User: The target is acyl carrier protein from Nitrogeniibacter aestuarii, and the binder is a nanobody, numbered sequentially along its chain.

Target sequence: MKPEVIRGDVVALLRRIAPEADLDALRGDRALRAQIDIDSMDSLNILAGLAEVFGIAVPETDYGRLQTLDDIVAYVAERTGSGGG

Starting nanobody: QVQLQQSGGGLVQAGGSLRLSCAASGRYASLFNRGWFRQAPGKEREFVGGIRSSDGSTTYADSVRGRFTISRDDAKATVYLQMNSLKPEDTAVYYCATIRPAITILRPSDANIWGQGTQVTVSS

A model of the two together, with the target as the first chain:
């Protein structure tokens, strides 16, 4: 799956979780929490949503590695079958 | 989670048309791709066509290309299968399914959630 397709899907998920956030201006290389107003419940919903929508496991030991959009896209790409599971 | 409700189907003469509907509900339903599959008596379930949620692009099995068209109504989270120029060999139970966004829609094993199925019967 191409990274730009995955990015679009992740942004769609973020829009469902934080519908008032300005996601059009989101920079992929900067922390989400530095750019949009998300609380700890939103953060948990994002991780649960990644698991539900993409069918991947996101263990708590990985949470600190998922701070930027670019990190999330790479994480999803790695786990969803570009490497074959 | 995501739930699918199918409608449409029935008996039609060869050359006729039918339109099937697949309404989705659930928190993230709009993020999944939708696919149509069918299973004729004594045969395995096979891919008919699909639509990618992100950009609306469609893919069709060779056996139906040019005769079947997939469309969607995003406001109703509903995907449609317009079946034209129907042939007796199109007789089957038709299933709507969701496919996770990172997966190419090609096989029944790629489907995540299935609808209940709708019988389509095409008489000679």
């Amino acid at each position: 799956m191409k990274p730009e397709v995955i990015r679009g899907d992740v942004v769609a998920l973020l829009r469902r979780i934080a519908p008032e956030a300005d996601l059009d201006a989101l920079r992929g290389d900067r922390a989400l929490r530095a750019q949009i107003d998300i609380d700890s419940m939103d953060s948990l919903n994002i991780l649960a949503g990644l698991a539900e929508v993409f069918g991947i496991a996101v263990p708590e030991t990985d949470y600190g590695r998922l701070q930027t959009l670019d990190d999330i896209v790479a994480y999803v790409a790695e786990r969803t079958g570009s490497g074959g599971g | 989670q995501v739930q699918l409700q199918q409608s449409g189907g029935g008996l039609v003469q060869a050359g006729g048309s039918l339109r099937l509907s697949c309404a989705a509900s659930g928190r993230y339903a709009s993020l999944f791709n939708r696919g149509w599959f069918r299973q004729a008596p004594g045969k395995e379930r096979e891919f008919v066509g699909g639509i990618r949620s992100s950009d609306g692009s469609t893919t069709y099995a060779d056996s139906v290309r040019g005769r079947f068209t997939i469309s969607r109504d995003d406001a109703k989270a509903t995907v449609y299968l317009q079946m034209n120029s129907l042939k007796p060999e199109d007789t089957a139970v038709y299933y709507c399914a969701t496919i996770r966004p990172a997966i190419t829609i090609l096989r029944p094993s790629d489907a995540n959630i299935w609808g209940q199925g709708t019988q389509v019967t095409v008489s000679s």

Advisor: All the structures and binding effects here are computed predictions that only experiments could confirm.

User: The binder's Arg27, in CDR1, hydrogen-bonds through its backbone to the target's Arg16. What does R27Y do?

Advisor: The modelled interaction gets stronger, and this variant becomes the incumbent. Tyr27 keeps the backbone bond and also packs against Arg16, while the neighboring Tyr28 gains contacts with the target's Ala48 and Gly49. An aromatic ring probably suits the target's arginine better than a second positive charge does.

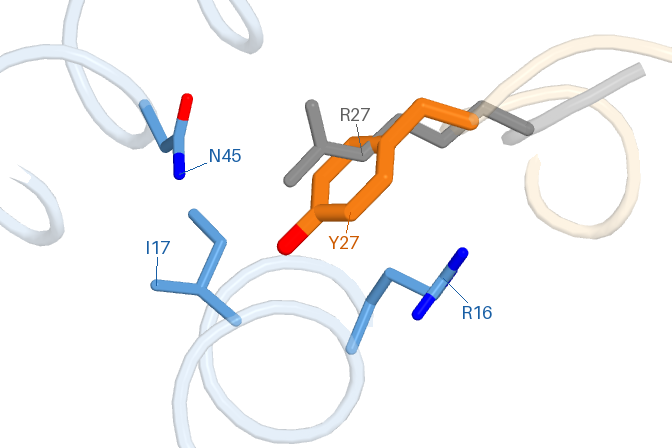
R27Y near the target's Arg16, Ile17 and Asn45, with the old side chain gray, the new one orange and target residues blue. The close-ups each come from a single predicted structure, whose polar contacts are dashed; the text follows the consensus of the predictions, so the two can differ.

User: Ser54, in CDR2, has no steady contact with the target. What about S54G?

Advisor: The modelled interaction is about the same, so the incumbent stays. Gly54 makes no lasting contact either, which suggests that this side chain contributes little here.

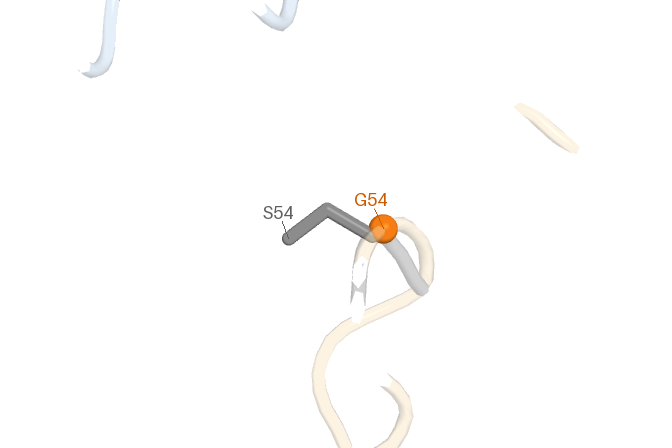
S54G, with no target residue close enough to draw.

User: Pro101, in CDR3, rests against the target's Asp9, Val53 and Phe54. How does P101R fare?

Advisor: It makes the modelled interaction much weaker and is dropped. No reliable binding arrangement is predicted. Although Asp9 offers an opposite charge, a long, charged side chain may fit poorly against Val53 and Phe54.

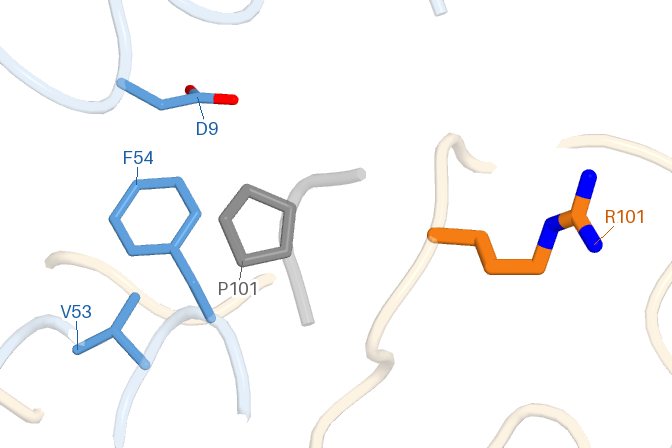
P101R overlaid on the incumbent's pose, near the target's Asp9, Val53 and Phe54.

User: Next door, Ala102 touches the target's Thr80. What happens with A102I?

Advisor: Little changes in the modelled interaction, and alanine stays. Ile102 reaches the target's Met1 and Phe54 as well as Thr80, but the added nonpolar contact brings no clear benefit.

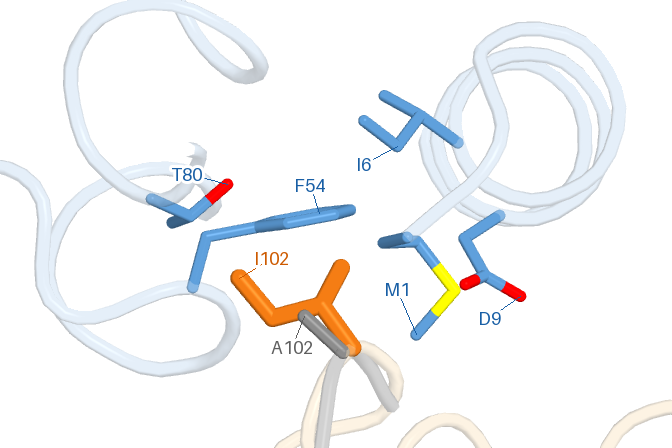
A102I with the target's Met1, Phe54 and Thr80.

User: Arg100, also in CDR3, lies against the target's Val53, Phe54 and Gly55. And R100F?

Advisor: The modelled interaction weakens sharply, so Arg100 remains. The variant has no dependable pose. Arginine can pack with its flexible stem while keeping a polar tip available, a combination that a rigid ring probably cannot replace.

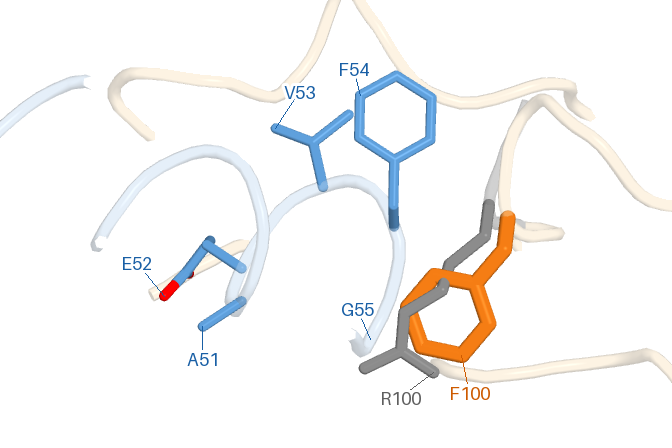
R100F beside the target's Glu52, Val53, Phe54 and Gly55.

User: Consider L31V, T104Y and I105T together. Leu31, in CDR1, packs against the target's Ala12, Leu13 and Val53, while Thr104 and Ile105, in CDR3, have no steady partners.

Advisor: Together they strengthen the modelled interaction, and all three enter the incumbent. Val31 keeps leucine's contacts and adds the target's Arg16, Tyr104 reaches its Met1, and Thr105 stays out of contact. A snugger fit at 31 or the longer reach at 104 could be responsible, but this variant cannot separate them.

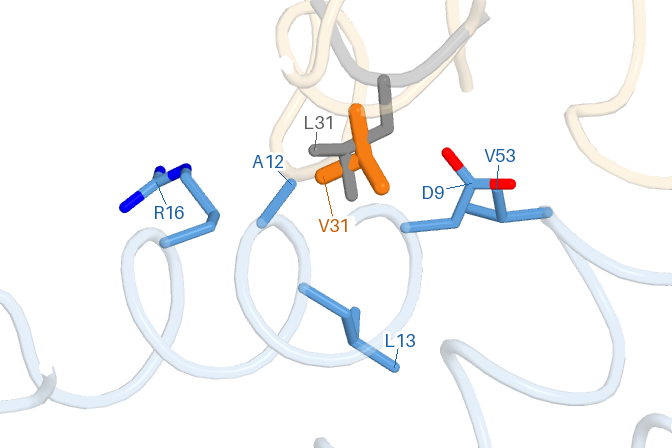
L31V among the target's Ala12, Leu13, Arg16 and Val53.

User: What about Y28P, V31I and S54D? Tyr28 packs against the target's Leu13, Ala48, Gly49, Glu52 and Val53 and hydrogen-bonds to the backbone of Asn45 and Gly49. Val31 has the contacts just described, and Ser54 now touches the target's Gly8 and bonds to its Asp9.

Advisor: The modelled interaction becomes far weaker, and the set is discarded. No convincing pose emerges. Proline removes a broadly engaged ring, and aspartate puts a negative charge near Asp9. Either could hurt, and an effect of Ile31 cannot be excluded.

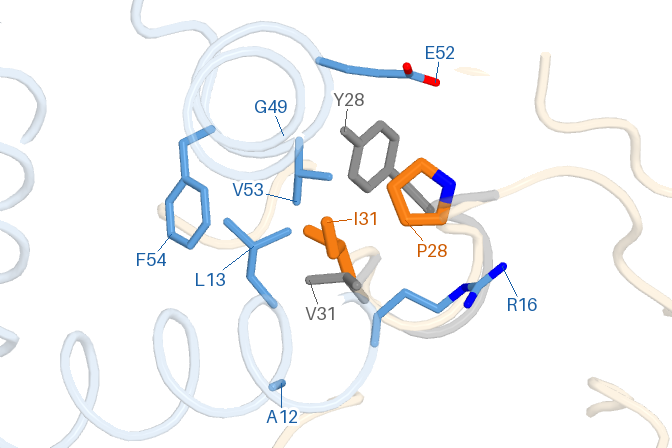
Y28P and V31I overlaid on the incumbent's pose, near the target's Leu13, Arg16, Gly49 and Val53.

User: Ala102 still touches the target's Thr80. What does A102S give?

Advisor: A stronger modelled interaction, and a new incumbent. Ser102 sits against the target's Val5 and Gly8, hydrogen-bonding to the backbone of Val5 and to both backbone and side chain of Asp9. The binder's Ser30 also bonds to the target's Arg16. A small hydroxyl seems to offer this helix something that isoleucine's bulk does not.

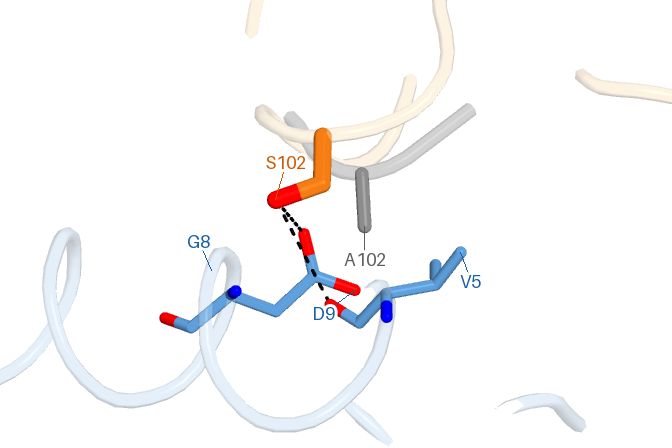
A102S near the target's Val5, Gly8 and Asp9, with the old binder overlaid on the new pose.

User: Suppose F32L, R100K and S102A are combined. Phe32, in CDR1, contacts the target's Glu52 and Val53. Arg100 now packs against its Met1, Asp9, Val53 and Phe54, with a salt bridge to Asp9, and Ser102 has those hydrogen bonds.

Advisor: The modelled interaction is much weaker, and the incumbent stands. The binder shifts, leaving Leu32 touching only Val53, Lys100 only the target's Thr80, and Ala102 only Met1. The binder's Asn33 and Arg52 pick up Asp9, but Ser30 and Val31 lose their hold on the target's Arg16. The new bonds apparently cannot repay the losses, though no single edit can be blamed.

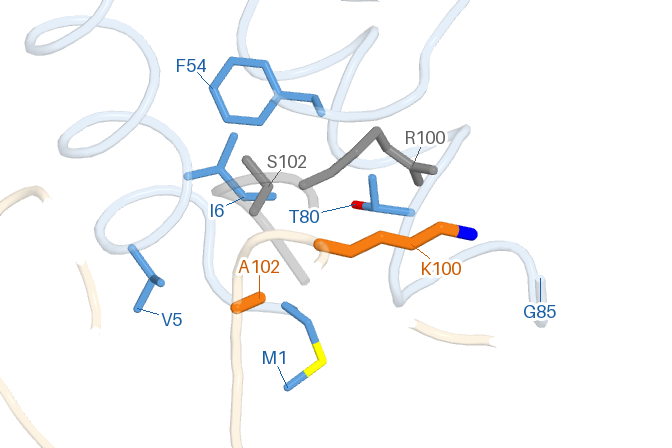
R100K and S102A near the target's Met1, Phe54 and Thr80, with the old binder overlaid on the new pose.

User: How about Y27R, N33S and Y104T? Tyr27 packs against the target's Arg16 and Asn45 and keeps its backbone bond to Arg16. Asn33, in CDR1, and Tyr104 have no steady contacts in this incumbent.

Advisor: This combination weakens the modelled interaction and is not kept. Arg27 bonds through its backbone to the target's Glu52 instead, and the binder's Tyr28 loses its bond to Asn45. Ser33 and Thr104 find no stable partners. The rearrangement points toward position 27, although the edits are not separated here.

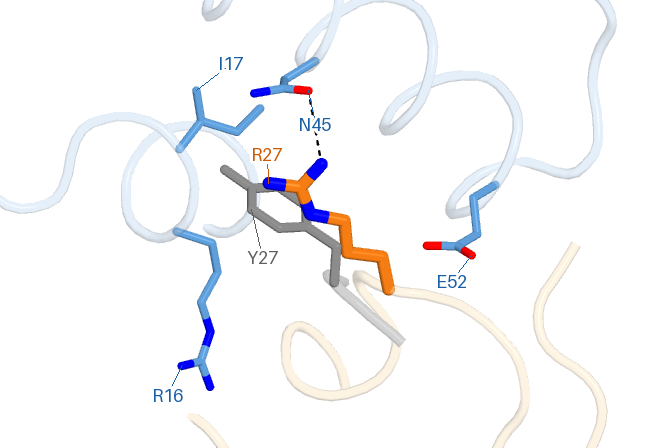
Y27R with the target's Arg16, Asn45 and Glu52.

User: And Y27E, P101N and I113N? Tyr27 sits as before, Pro101 now rests on the target's Asp9 and Ala12, and Ile113, in CDR3, only grazes its Glu52.

Advisor: The modelled interaction falls off steeply, so none is adopted. The binder has no trustworthy placement. Replacing the ring at 27 and the nonpolar residue at 101 with polar groups may cost packing, but the individual effects are unknown.

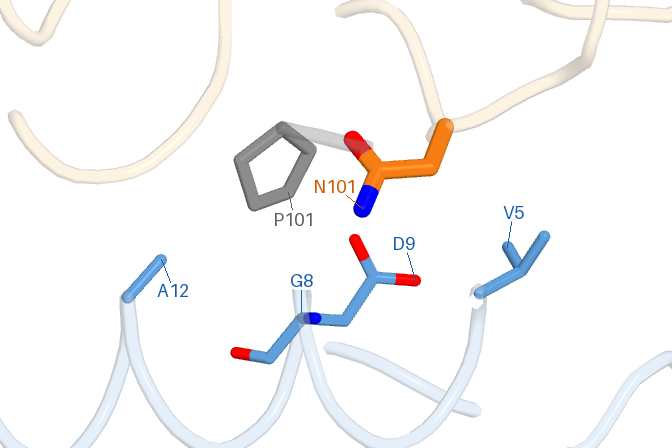
P101N overlaid on the incumbent's pose, near the target's Val5, Gly8, Asp9 and Ala12.

User: In the current incumbent, Ser54 has no steady target contact. What does S54G do in this setting?

Advisor: It leaves the modelled interaction essentially unchanged, and serine stays. Gly54 has no regular partner either, so this hydroxyl again looks dispensable.

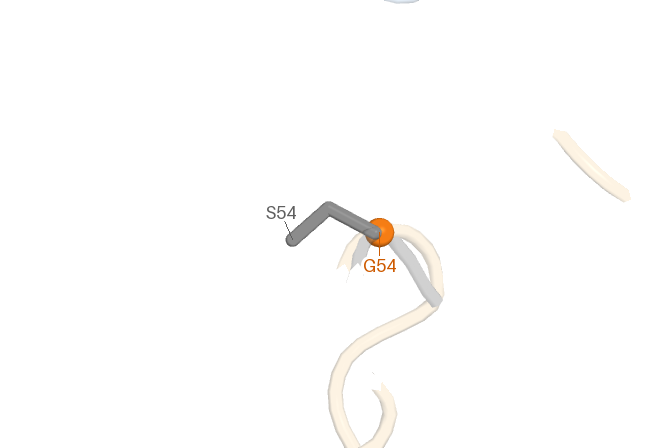
S54G, with no target residue near enough to show.

User: What comes of Y27W, V31W and R100K? Tyr27 lies against the target's Arg16 and Asn45, Val31 against its Ala12, Leu13 and Arg16, and Arg100 forms the salt bridge to its Asp9.

Advisor: A far weaker modelled interaction, which leaves the incumbent in place. No pose is predicted with confidence. Tryptophan may be too large for the space valine fills, though the other edits could also contribute.

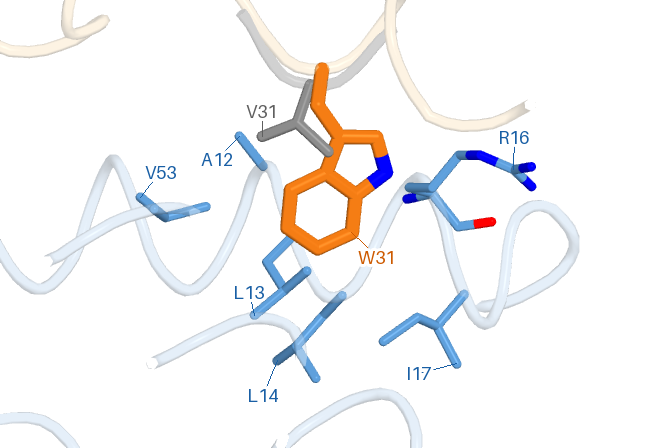
V31W overlaid on the incumbent's pose, near the target's Ala12, Leu13, Arg16 and Val53.

User: Ser30, in CDR1, hydrogen-bonds to the target's Arg16. What is the effect of S30Y?

Advisor: The modelled interaction gets much weaker, and Ser30 is retained. The variant finds no settled pose. Tyrosine also has a hydroxyl, but holds it much farther out, and its ring may crowd the loop around Arg16.

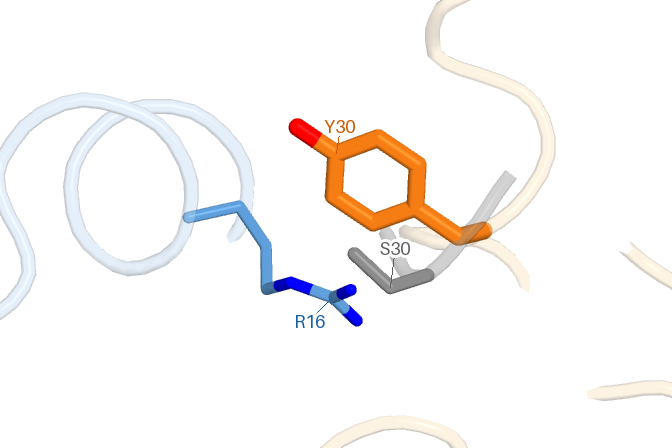
S30Y beside the target's Arg16.

User: What about Y27R alone, given Tyr27's contacts with the target's Arg16 and Asn45?

Advisor: The modelled interaction weakens greatly, so tyrosine stays. Arg27 hydrogen-bonds to Asn45 and, through its backbone, to the target's Glu52, but leaves Arg16. The binder's Tyr28 again loses its bond to Asn45. This supports the idea that Arg16 prefers a ring to a like charge. The contacts do not explain why the loss is smaller alongside N33S and Y104T.

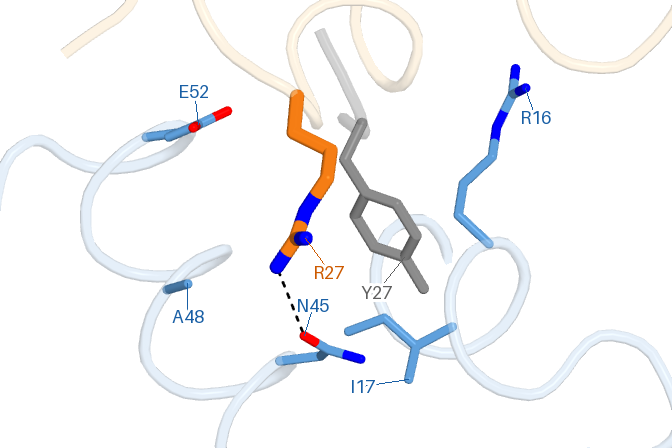
Y27R near the target's Arg16, Ile17, Asn45 and Glu52.

User: Take Y27V, S30Y and S102R together. Tyr27 and Ser30 both engage the target's Arg16, and Ser102 bonds to its Val5 and Asp9.

Advisor: The result is a much weaker modelled interaction, and the edits are set aside. There is no credible pose to inspect. S30Y is very damaging by itself, so this says little about Val27 or Arg102.

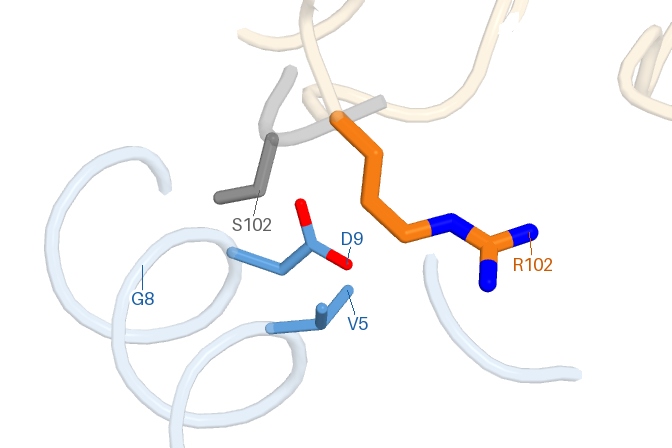
S102R overlaid on the incumbent's pose, near the target's Val5, Gly8 and Asp9.

User: Pro101 rests on the target's Asp9 and Ala12. How does P101I compare?

Advisor: The modelled interaction gets stronger, making this the incumbent. The binder shifts, and Ile101 packs against the target's Asp9, Val53 and Phe54, with a backbone-to-backbone hydrogen bond to Val53. The binder's Tyr28 and Val31 also gain Val53, and Tyr27 bonds to the target's Asn45, although Ser30 loses the target's Arg16 and Val2 its Glu52. Isoleucine probably helps by offering both a backbone NH, which proline lacks, and a compact nonpolar side chain, which arginine lacks.

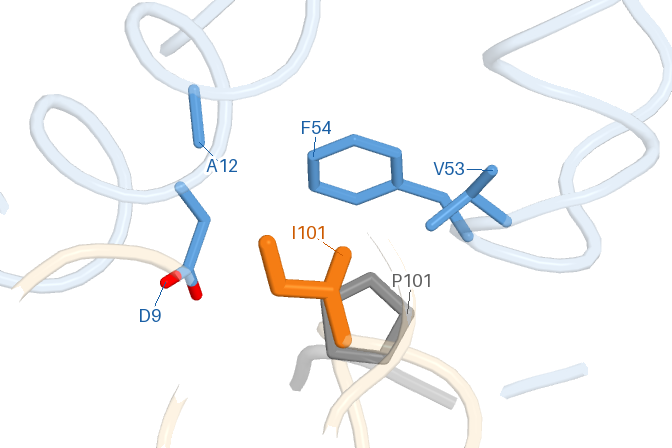
P101I near the target's Asp9, Ala12, Val53 and Phe54, with the old binder overlaid on the new pose.

User: Tyr104 now packs against the target's Met1 and Val5 and hydrogen-bonds to its Asp9. What does Y104F do?

Advisor: It greatly weakens the modelled interaction, and Tyr104 stays. No reliable pose remains. Only the hydroxyl is removed, so its bond to Asp9 is likely important in this arrangement.

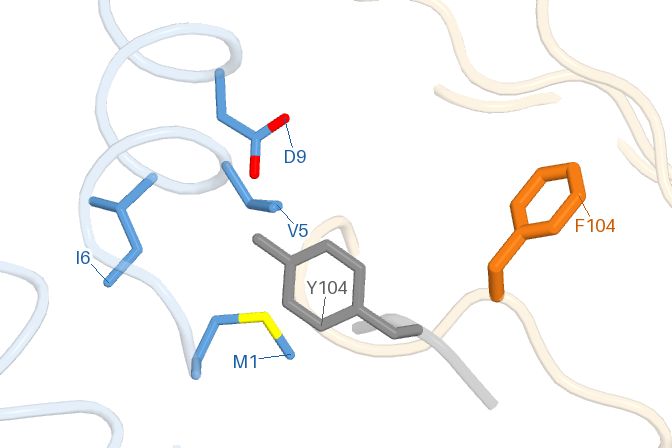
Y104F overlaid on the incumbent's pose, near the target's Met1, Val5, Ile6 and Asp9.

User: Which design is best overall, and what does this target want?

Advisor: The best carries R27Y, L31V, P101I, A102S, T104Y and I105T. Its modelled interaction is far stronger than the starting nanobody's, and its interface is predicted with confidence.

Final sequence: QVQLQQSGGGLVQAGGSLRLSCAASGYYASVFNRGWFRQAPGKEREFVGGIRSSDGSTTYADSVRGRFTISRDDAKATVYLQMNSLKPEDTAVYYCATIRISIYTLRPSDANIWGQGTQVTVSS

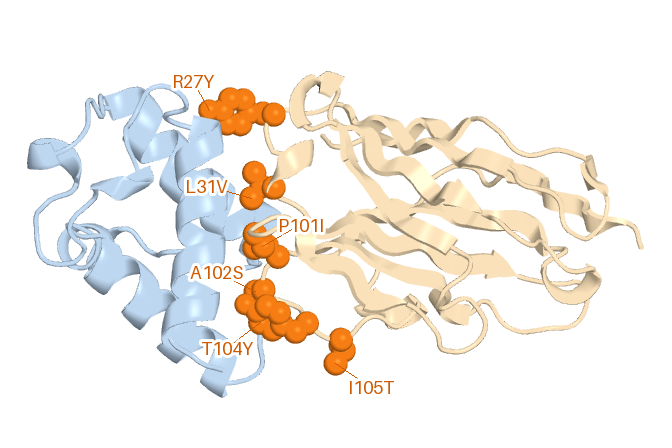
The whole final complex, with the target pale blue, the binder pale orange and side chains that differ from the start as orange spheres.

The predictions favor nonpolar packing around the target's Val53, supplied by the binder's Tyr28, Val31, Phe32 and Ile101, with hydrogen bonds around the edges. The evidence is most direct for isoleucine at 101, since the other three change only in combinations.

They also favor tyrosine at binder position 27, against the target's Arg16 and Asn45, and arginine at 100, which in this design bonds to the backbone of the target's Glu52. Serine is preferred at 102, where it now bonds to the backbone of the target's Phe54. The target's Asp9 takes a hydrogen bond from Tyr104 and a salt bridge from the binder's Arg52. Ser54 bonds to it too, though glycine does about as well there in earlier incumbents.

The predictions disfavor arginine at binder positions 27 and 101, a bulky tyrosine at 30, phenylalanine at 100, and removing the hydroxyl at 104. Extra nonpolar bulk at 102 brings no expected gain.